Engineer: This nanobody covers a helical surface of prefoldin subunit 4, where leucines lie among charged side chains.

The target is: MSEVVVTKDDQASINLFGRLNNRYHEASNELASLKKKLEDLEEASNEIMISDEDNTKYLLGEVFVRVENDEADELIDNETERSKAEIEKLHEEMNQAKSKMEELKVVLYAKFGNNINLEED

The starting binder is: QVQLVESGGGLVQAGGSLRLSCAASGSIFDIFSMGWYRQAPGKQRELVAVIIPGILAKYADSVEGRSTISSDNAKNTVYLQLSSLKPEDTAVYYCNADVVSDDPSSFFEDYWGQGTQVTVSS

Predicted complex (target, then binder):
């Protein structure tokens, strides 16, 4: 019977698979948070539109300051666009992570077969 | 934070051979793969070969059978051996590193060398 030897390169590839998997799940969680943030930003924009007040509280660090409603609208629009851009970046990162994991998986399973289990959860 | 320095380009006769080298420095432990792309005047940059060190090499159809990509991990250097060169192989050849980092601002980055000219005369 032959034994399969794990080289330093093999260990590095297994570690890299784990790093990619961790990033995939981190990005998935960040994506969920950003989708919630976009919902909150839309609700804030609607509240300003129907408000009788001329200004709105805006969170700056740990302090709320009052800003004109036009300024609040602009701040919300800017944060909305930034969040949408970040969502697109996260989708691309998740796609790249999965693609690289598949490349590693093909080679590692071909070499180690049933002697390895690459966790993807 | 990865810097790539190519070398080995130049003028060669058709049918000849060249070896291109790319030395990586900086955050080298974050490199997933290294490879070579080329761009001829008026054309889009295209893949030539890519290597995941110690694991896998892939080649574009246009150079398969005429090229070998290899790595020297001790020197953090990747080589592209091109043989049976044709005038169609004339291009600027770029080294690329595909990097996987823990930087929260960018988990995946591509780094590029300055390019090295390969000219194949008939």
């Amino acid at each position: 019977m032959s034994e399969v030897v794990v080289t330093k390169d093999d260990q590095a590839s297994i570690n890299l698979f784990g790093r990619l998997n961790n990033r995939y799940h981190e990005a998935s969680n960040e994506l969920a948070s950003l989708k919630k943030k976009l919902e909150d930003l839309e609700e804030a924009s609607n509240e300003i539109m129907i408000s009788d007040e001329d200004n709105t509280k805006y969170l700056l660090g740990e302090v709320f300051v009052r800003v004109e409603n036009d300024e609040a609208d602009e701040l919300i629009d800017n944060e909305t666009e930034r969040s949408k851009a970040e969502i697109e970046k996260l989708h691309e990162e998740m796609n790249q992570a999965k693609s690289k994991m598949e490349e590693l998986k093909v080679v590692l399973y071909a070499k180690f077969g049933n002697n390895i289990n690459l966790e993807e959860d | 934070q990865v810097q790539l320095v190519e070398s080995g380009g130049g003028l060669v006769q058709a049918g000849g051979s060249l070896r291109l080298s790319c030395a990586a420095s900086g955050s080298i432990f974050d490199i997933f793969s290294m490879g070579w792309y080329r761009q001829a005047p008026g054309k889009q940059r295209e893949l030539v070969a890519v290597i995941i060190p110690g694991i896998l090499a892939k080649y574009a159809d246009s150079v398969e059978g005429r090229s070998t990509i290899s790595s020297d991990n001790a020197k953090n250097t990747v080589y592209l051996q091109l043989s049976s060169l044709k005038p169609e192989d004339t291009a600027v050849y770029y080294c690329n590193a595909d990097v996987v980092s823990d930087d929260p601002s960018s988990f995946f980055e591509d780094y590029w060398g300055q390019g090295t000219q390969v000219t194949v005369s008939s």

Analyst: The structures and the effects of mutations are all inferred by computation, not measured. Numbering is sequential along each chain, with no antibody scheme. Initially, the binder covers target Leu16, Leu20, Leu104 and Val107, and forms salt bridges with target Arg19, Lys100 and Glu103.

Engineer: Is F32R, in the binder's CDR1, likely to harm binding?

Analyst: Yes, likely very harmful. Binder Phe32 rests against target Leu16, Lys100 and Leu104, and with arginine no reliable pose emerges. A positive charge probably suits neither the leucines nor the lysine.

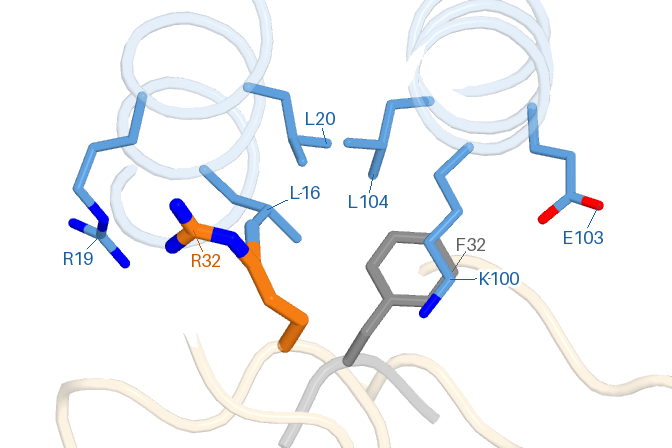
F32R near target Leu16, Lys100 and Leu104, with the old side chain gray, the new one orange and target residues blue. In every panel, a dashed line is a polar contact in that particular model; the description keeps to bonds found in a majority of the models.

Engineer: Do V100I and S105D, together in CDR3, sacrifice binding strength?

Analyst: No, predicted strength improves, and both carry forward. Binder Val100 touches target Leu16, Leu20 and Lys100, whereas isoleucine touches Arg19 and Leu20. Backbone hydrogen bonds persist from binder position 100 to target Arg19, and from 105 to target Lys89. Aspartate may complement that lysine's charge, but neither mutation can be credited alone.

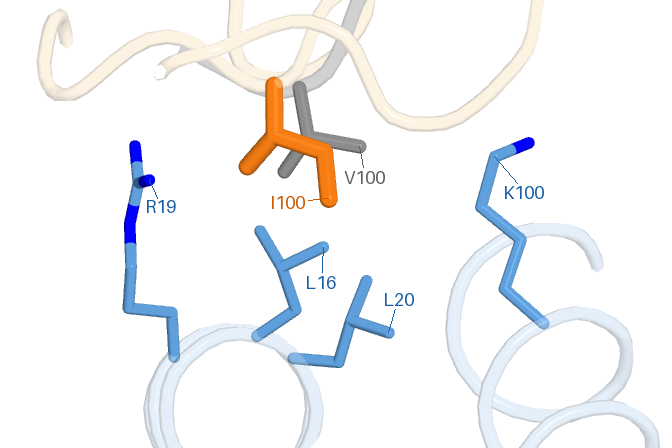
V100I among target Leu16, Arg19, Leu20 and Lys100.

Engineer: Is F108K, in CDR3, tolerated without loss of affinity?

Analyst: No, predicted affinity falls sharply. Binder Phe108 lies across target Leu20, Glu93, Gln96, Ala97 and Lys100, while the lysine mutant has no dependable placement. Burying a charge beside Leu20 and Lys100 may be too costly.

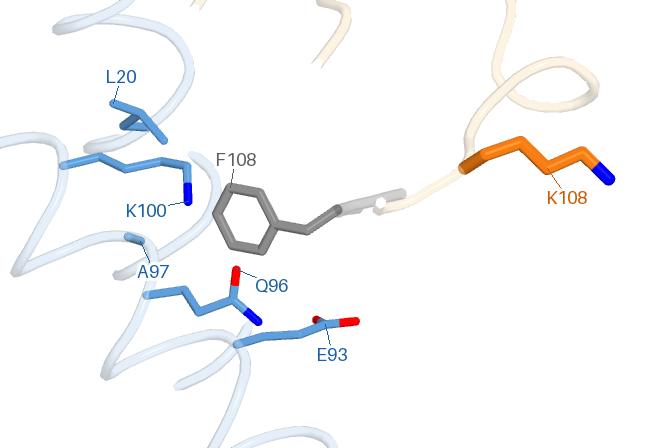
F108K laid onto the earlier pose, near target Leu20, Ala97 and Lys100.

Engineer: True or false: F32I would cost the binder some binding.

Analyst: True, much of it is predicted to go. Binder Phe32 now covers target Lys100 and Leu104, and isoleucine leaves the pose uncertain. Being hydrophobic seems insufficient here, so the flat ring probably matters.

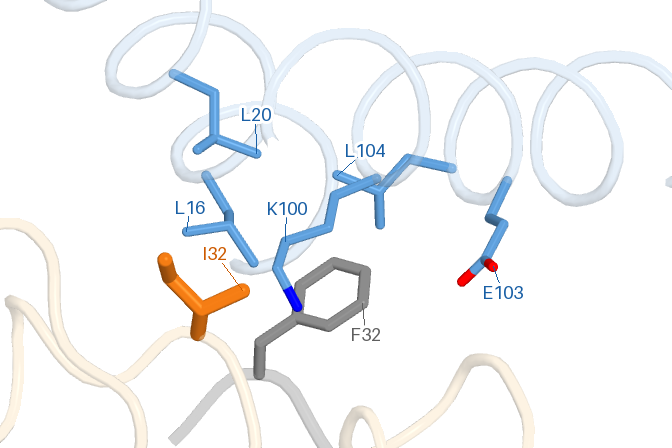
F32I beside target Lys100 and Leu104.

Engineer: Would P104E, in CDR3, make a stronger or weaker candidate?

Analyst: Neither, it is predicted to be equivalent, so proline stays. Binder Pro104 only grazes target Arg23, and glutamate finds no lasting partner despite their opposite charges.

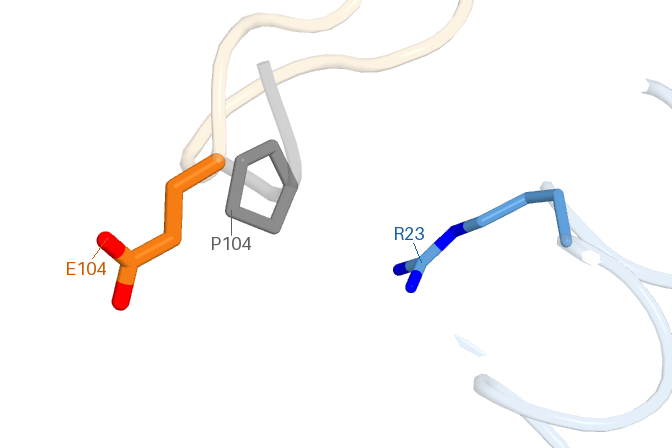
P104E near target Arg23.

Engineer: Is P53R, in CDR2, likely to be harmful?

Analyst: No, likely beneficial, and this becomes the best design so far. Binder Pro53 has no stable contact. Arginine hydrogen-bonds to target Ser13 and the Asp9 backbone, and lies against Leu104 and Val107, plausibly because it combines a polar tip with a long hydrocarbon stem.

The pose also shifts. Binder Phe32 reaches target Glu103, binder Leu56 reaches target Val106, and binder Ile100 trades target Arg19 and Leu20 for Leu16.

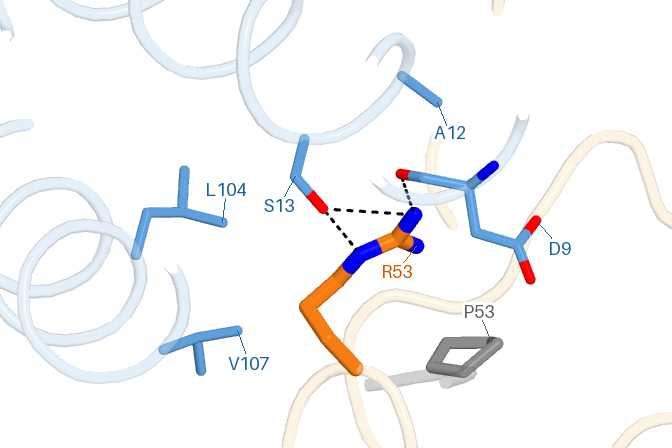
P53R with target Asp9, Ser13, Leu104 and Val107.

Engineer: Does F108D sacrifice binding strength?

Analyst: Yes, heavily, in the prediction. Binder Phe108 now sits on target Leu16, Leu20 and Lys100. Aspartate holds none of them, and the binder docks differently. This largely hydrophobic patch seems to disfavor either charge.

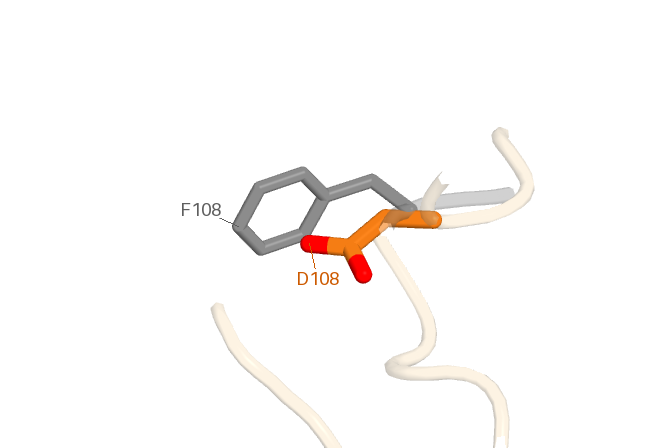
F108D, with the old binder laid onto the new pose and no target residue near enough to draw.

Engineer: Is S106I, in CDR3, tolerated?

Analyst: Yes, with predicted affinity about unchanged, though it isn't kept. Binder Ser106 brushes target Arg19, and isoleucine makes no consistent contact, so its extra bulk apparently goes unused.

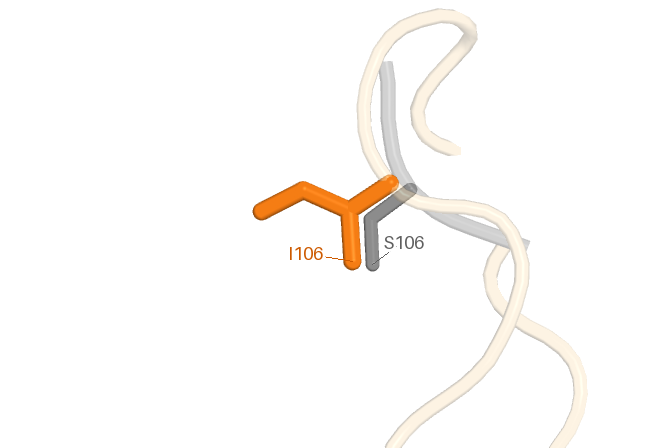
S106I, with no target residue near enough to draw.

Engineer: True or false: F32V with R53S would cost some binding.

Analyst: True, the predicted loss is large, and no credible pose remains. Binder Phe32 spans target Leu16, Lys100, Glu103 and Leu104, while binder Arg53 links target Asp9 and Ser13 with Leu104 and Val107. Both replacements probably lack the reach, though their effects can't be separated.

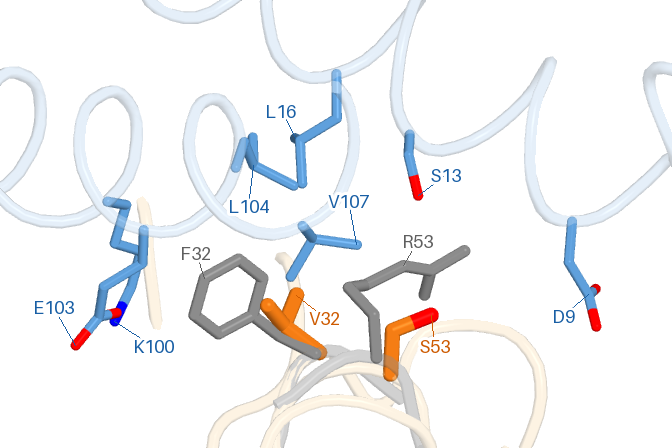
F32V and R53S laid onto the earlier pose, near target Ser13, Leu16, Lys100 and Leu104.

Engineer: Would R53T with F107Q, in CDR3, be stronger or weaker?

Analyst: Weaker, the prediction suggests. Binder Thr53 keeps target Ser13 but loses Asp9, Leu104 and Val107. Binder Phe107 covers target Arg19, Leu20 and Arg23, whereas glutamine holds only Arg23, adding a hydrogen bond. The pose shifts, and binder Phe32 and Phe108 leave target Leu16. New polar links, including binder Asp30 to target Arg19, apparently don't repay the lost packing.

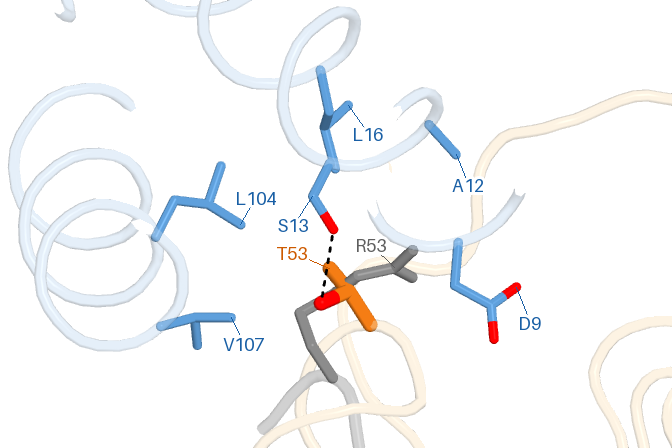
R53T with target Asp9, Ser13, Leu104 and Val107.

Engineer: Is D30F, in CDR1, with F107V likely to be harmful?

Analyst: Yes, likely harmful. Binder Asp30 scarcely meets target Ala12, and phenylalanine there settles on Ala12, Ser13 and Leu16. But binder Val107 gives up target Arg19 and Leu20 and only skims Arg23. That loss may outweigh the gain, though neither mutation is isolated.

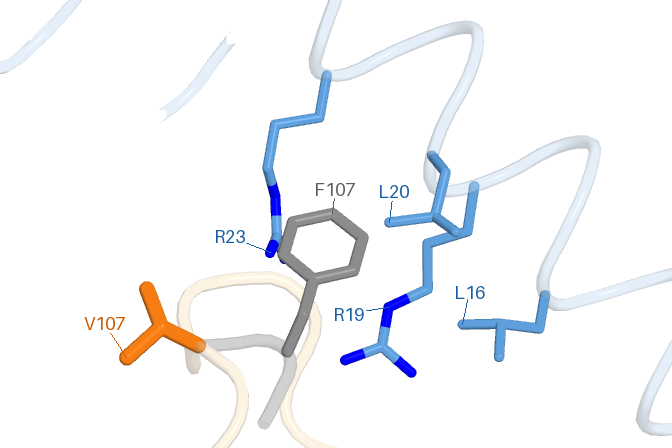
F107V near target Arg19, Leu20 and Arg23.

Engineer: Do L56Y, in CDR2, and S101G, in CDR3, sacrifice strength?

Analyst: No, predicted strength is preserved, but neither is adopted. Binder Tyr56 keeps leucine's contact with target Val106, while it and binder Ile55 lose target Val107. Glycine drops binder Ser101's backbone hydrogen bond to target Arg19. The contacts don't explain why this costs so little.

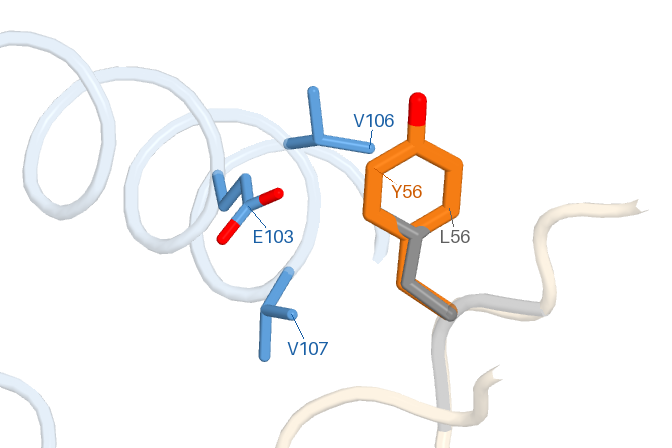
L56Y beside target Val106 and Val107.

Engineer: Is D30W with F107G tolerated?

Analyst: No, computed affinity drops steeply, and the binder has no trustworthy position. Glycine removes the binder ring covering target Arg19, Leu20 and Arg23, while tryptophan adds bulk where binder Asp30 hardly reaches target Ala12. Either could be responsible.

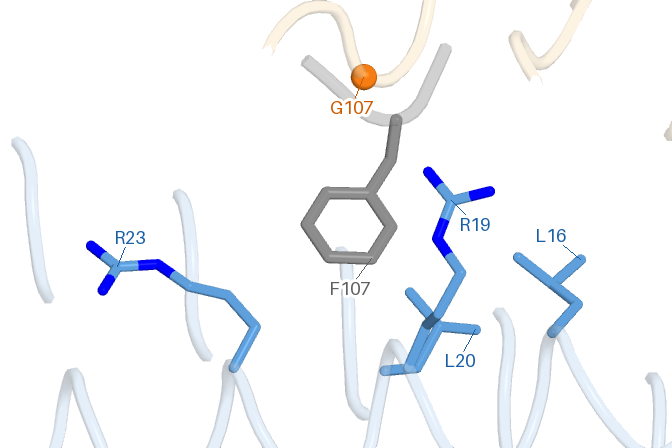
F107G near target Arg19, Leu20 and Arg23.

Engineer: True or false: I100V with F108S would cost some binding.

Analyst: False, it gains predicted binding and becomes the best design so far. Binder position 100 returns to valine and still touches target Leu16. Binder Ser108 abandons target Leu16 and Leu20 and only grazes Lys100, but binder Phe107 leaves target Arg23 and takes up Leu16 and Lys100. Binder Arg53 also gains target Leu16, which binder Phe32 releases, and loses its bond to target Asp9.

A small, uncharged residue may let the neighboring ring move in without the penalty of lysine or aspartate, though valine could contribute too.

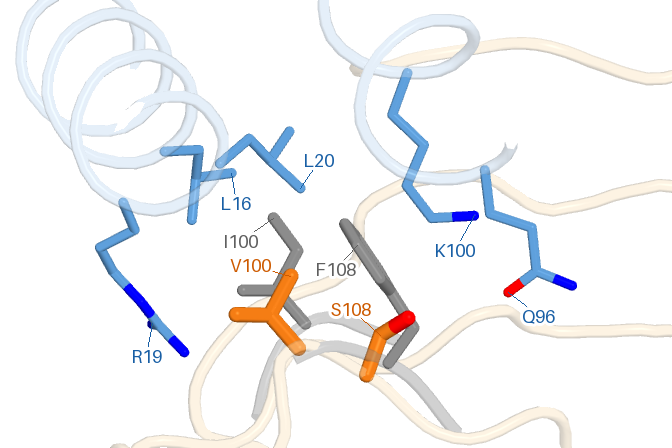
F108S and I100V with target Leu16, Arg19, Leu20 and Lys100.

Engineer: Would R53I with D103Y, in CDR3, be stronger or weaker?

Analyst: Weaker, as modelled. Binder Ile53 retains target Leu104 and Val107, but loses Leu16 and cannot make arginine's hydrogen bond to Ser13. Binder position 103 stays marginal, brushing target Arg23 instead of Arg19. Binder Phe29 gains target Lys8, Asp9 and Ala12, while binder Phe107 slips off target Leu16 and other contacts loosen. The missing polar tip is a plausible cause.

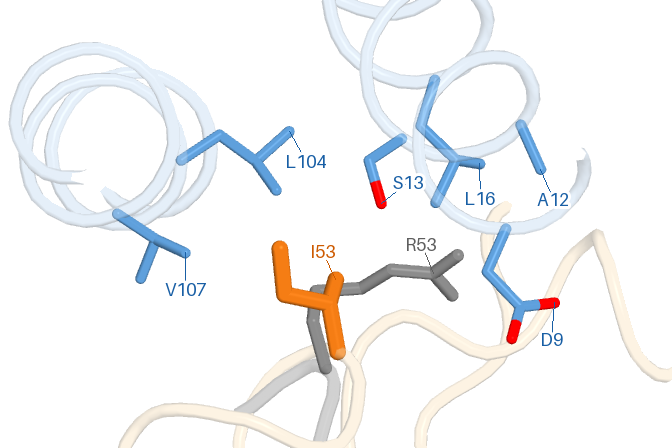
R53I with target Ser13, Leu16, Leu104 and Val107.

Engineer: Is R53Q with D98Y, in CDR3, likely to be harmful?

Analyst: Yes, likely severely, and no convincing pose is found. Tyrosine cannot make binder Asp98's salt bridge to target Lys100, and glutamine may be too short to span target Ser13, Leu104 and Val107 as binder Arg53 does. The blame can't be divided.

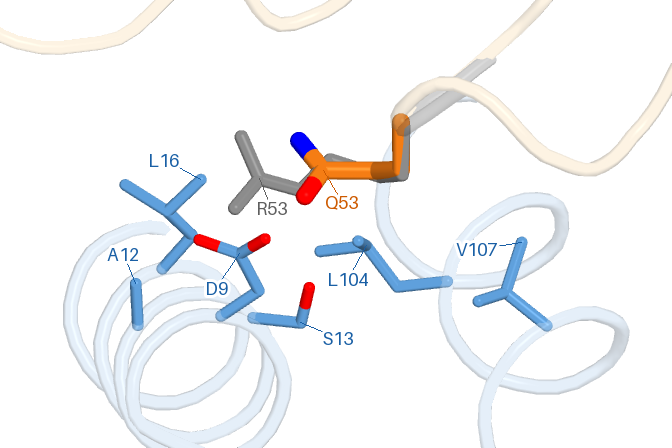
R53Q laid onto the earlier pose, near target Ser13, Leu16, Leu104 and Val107.

Engineer: Do F32Y and D98L sacrifice strength?

Analyst: Yes, a great deal of predicted strength, and the docking is unresolved. Tyrosine adds a hydroxyl where binder Phe32 meets target Lys100 and Leu104, and leucine removes the charge paired with that same lysine. Either may disrupt the site.

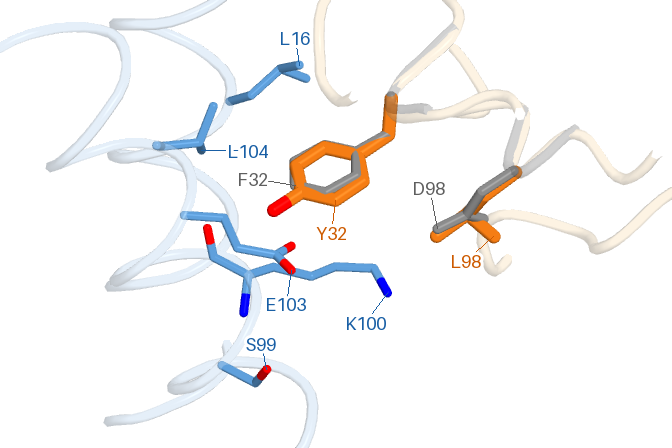
F32Y and D98L laid onto the earlier pose, near target Lys100 and Leu104.

Engineer: Is D98Y with F107L tolerated?

Analyst: No, expected affinity is far lower. The binder sits differently, with neither new residue in steady contact. Gone are binder Asp98's salt bridge to target Lys100 and binder Phe107's cover of target Leu16, Arg19, Leu20 and Lys100. Both plausibly matter.

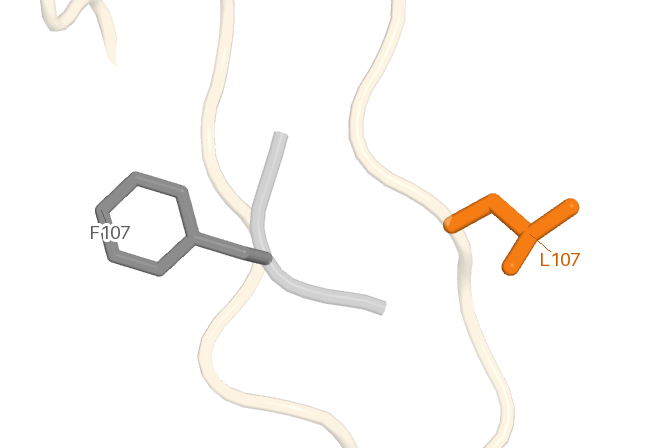
F107L, with the old binder laid onto the new pose and no target residue near enough to draw.

Engineer: Which design is best overall?

Analyst: The one carrying P53R, S105D and F108S, with Val100 restored. Its predicted binding is far better than the start's, though the modelled interface is only moderately certain.

Its sequence is: QVQLVESGGGLVQAGGSLRLSCAASGSIFDIFSMGWYRQAPGKQRELVAVIIRGILAKYADSVEGRSTISSDNAKNTVYLQLSSLKPEDTAVYYCNADVVSDDPDSFSEDYWGQGTQVTVSS

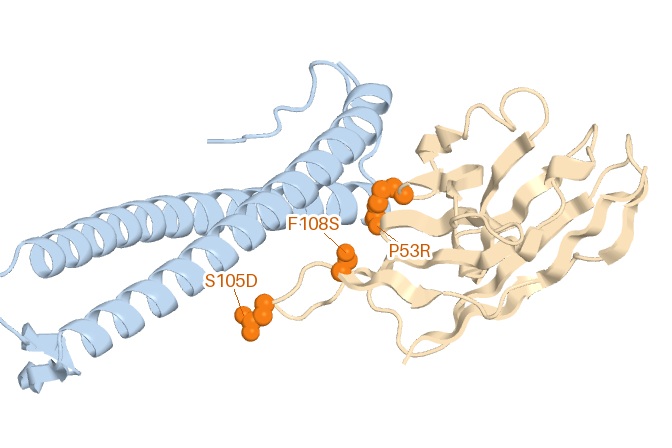
The final complex, with the target pale blue, the binder pale orange and side chains that differ from the start as orange spheres.

Engineer: What does this target want from a binder?

Analyst: The predictions favor hydrophobic cover for its leucines, with polar partners alongside. The clearest preferences are binder Phe32, on target Lys100 and Leu104, and binder Arg53, whose length joins a hydrogen bond to target Ser13 with packing on Leu16, Leu104 and Val107.

They also favor binder Phe107 over target Leu16, Arg19, Leu20 and Lys100, and binder Asp98 paired with target Lys100, although these two change only alongside other mutations. Binder Val100, Ile52, Ile55 and Leu56 add packing, and binder Lys58 pairs with target Glu103.

On the binder, the predictions favor a small, neutral residue at 108 when Val100 is present, and show little preference at 104 or 106. They weigh against a charge at 108, replacing the ring at 32, shrinking 53 or 107, and removing the acid at 98.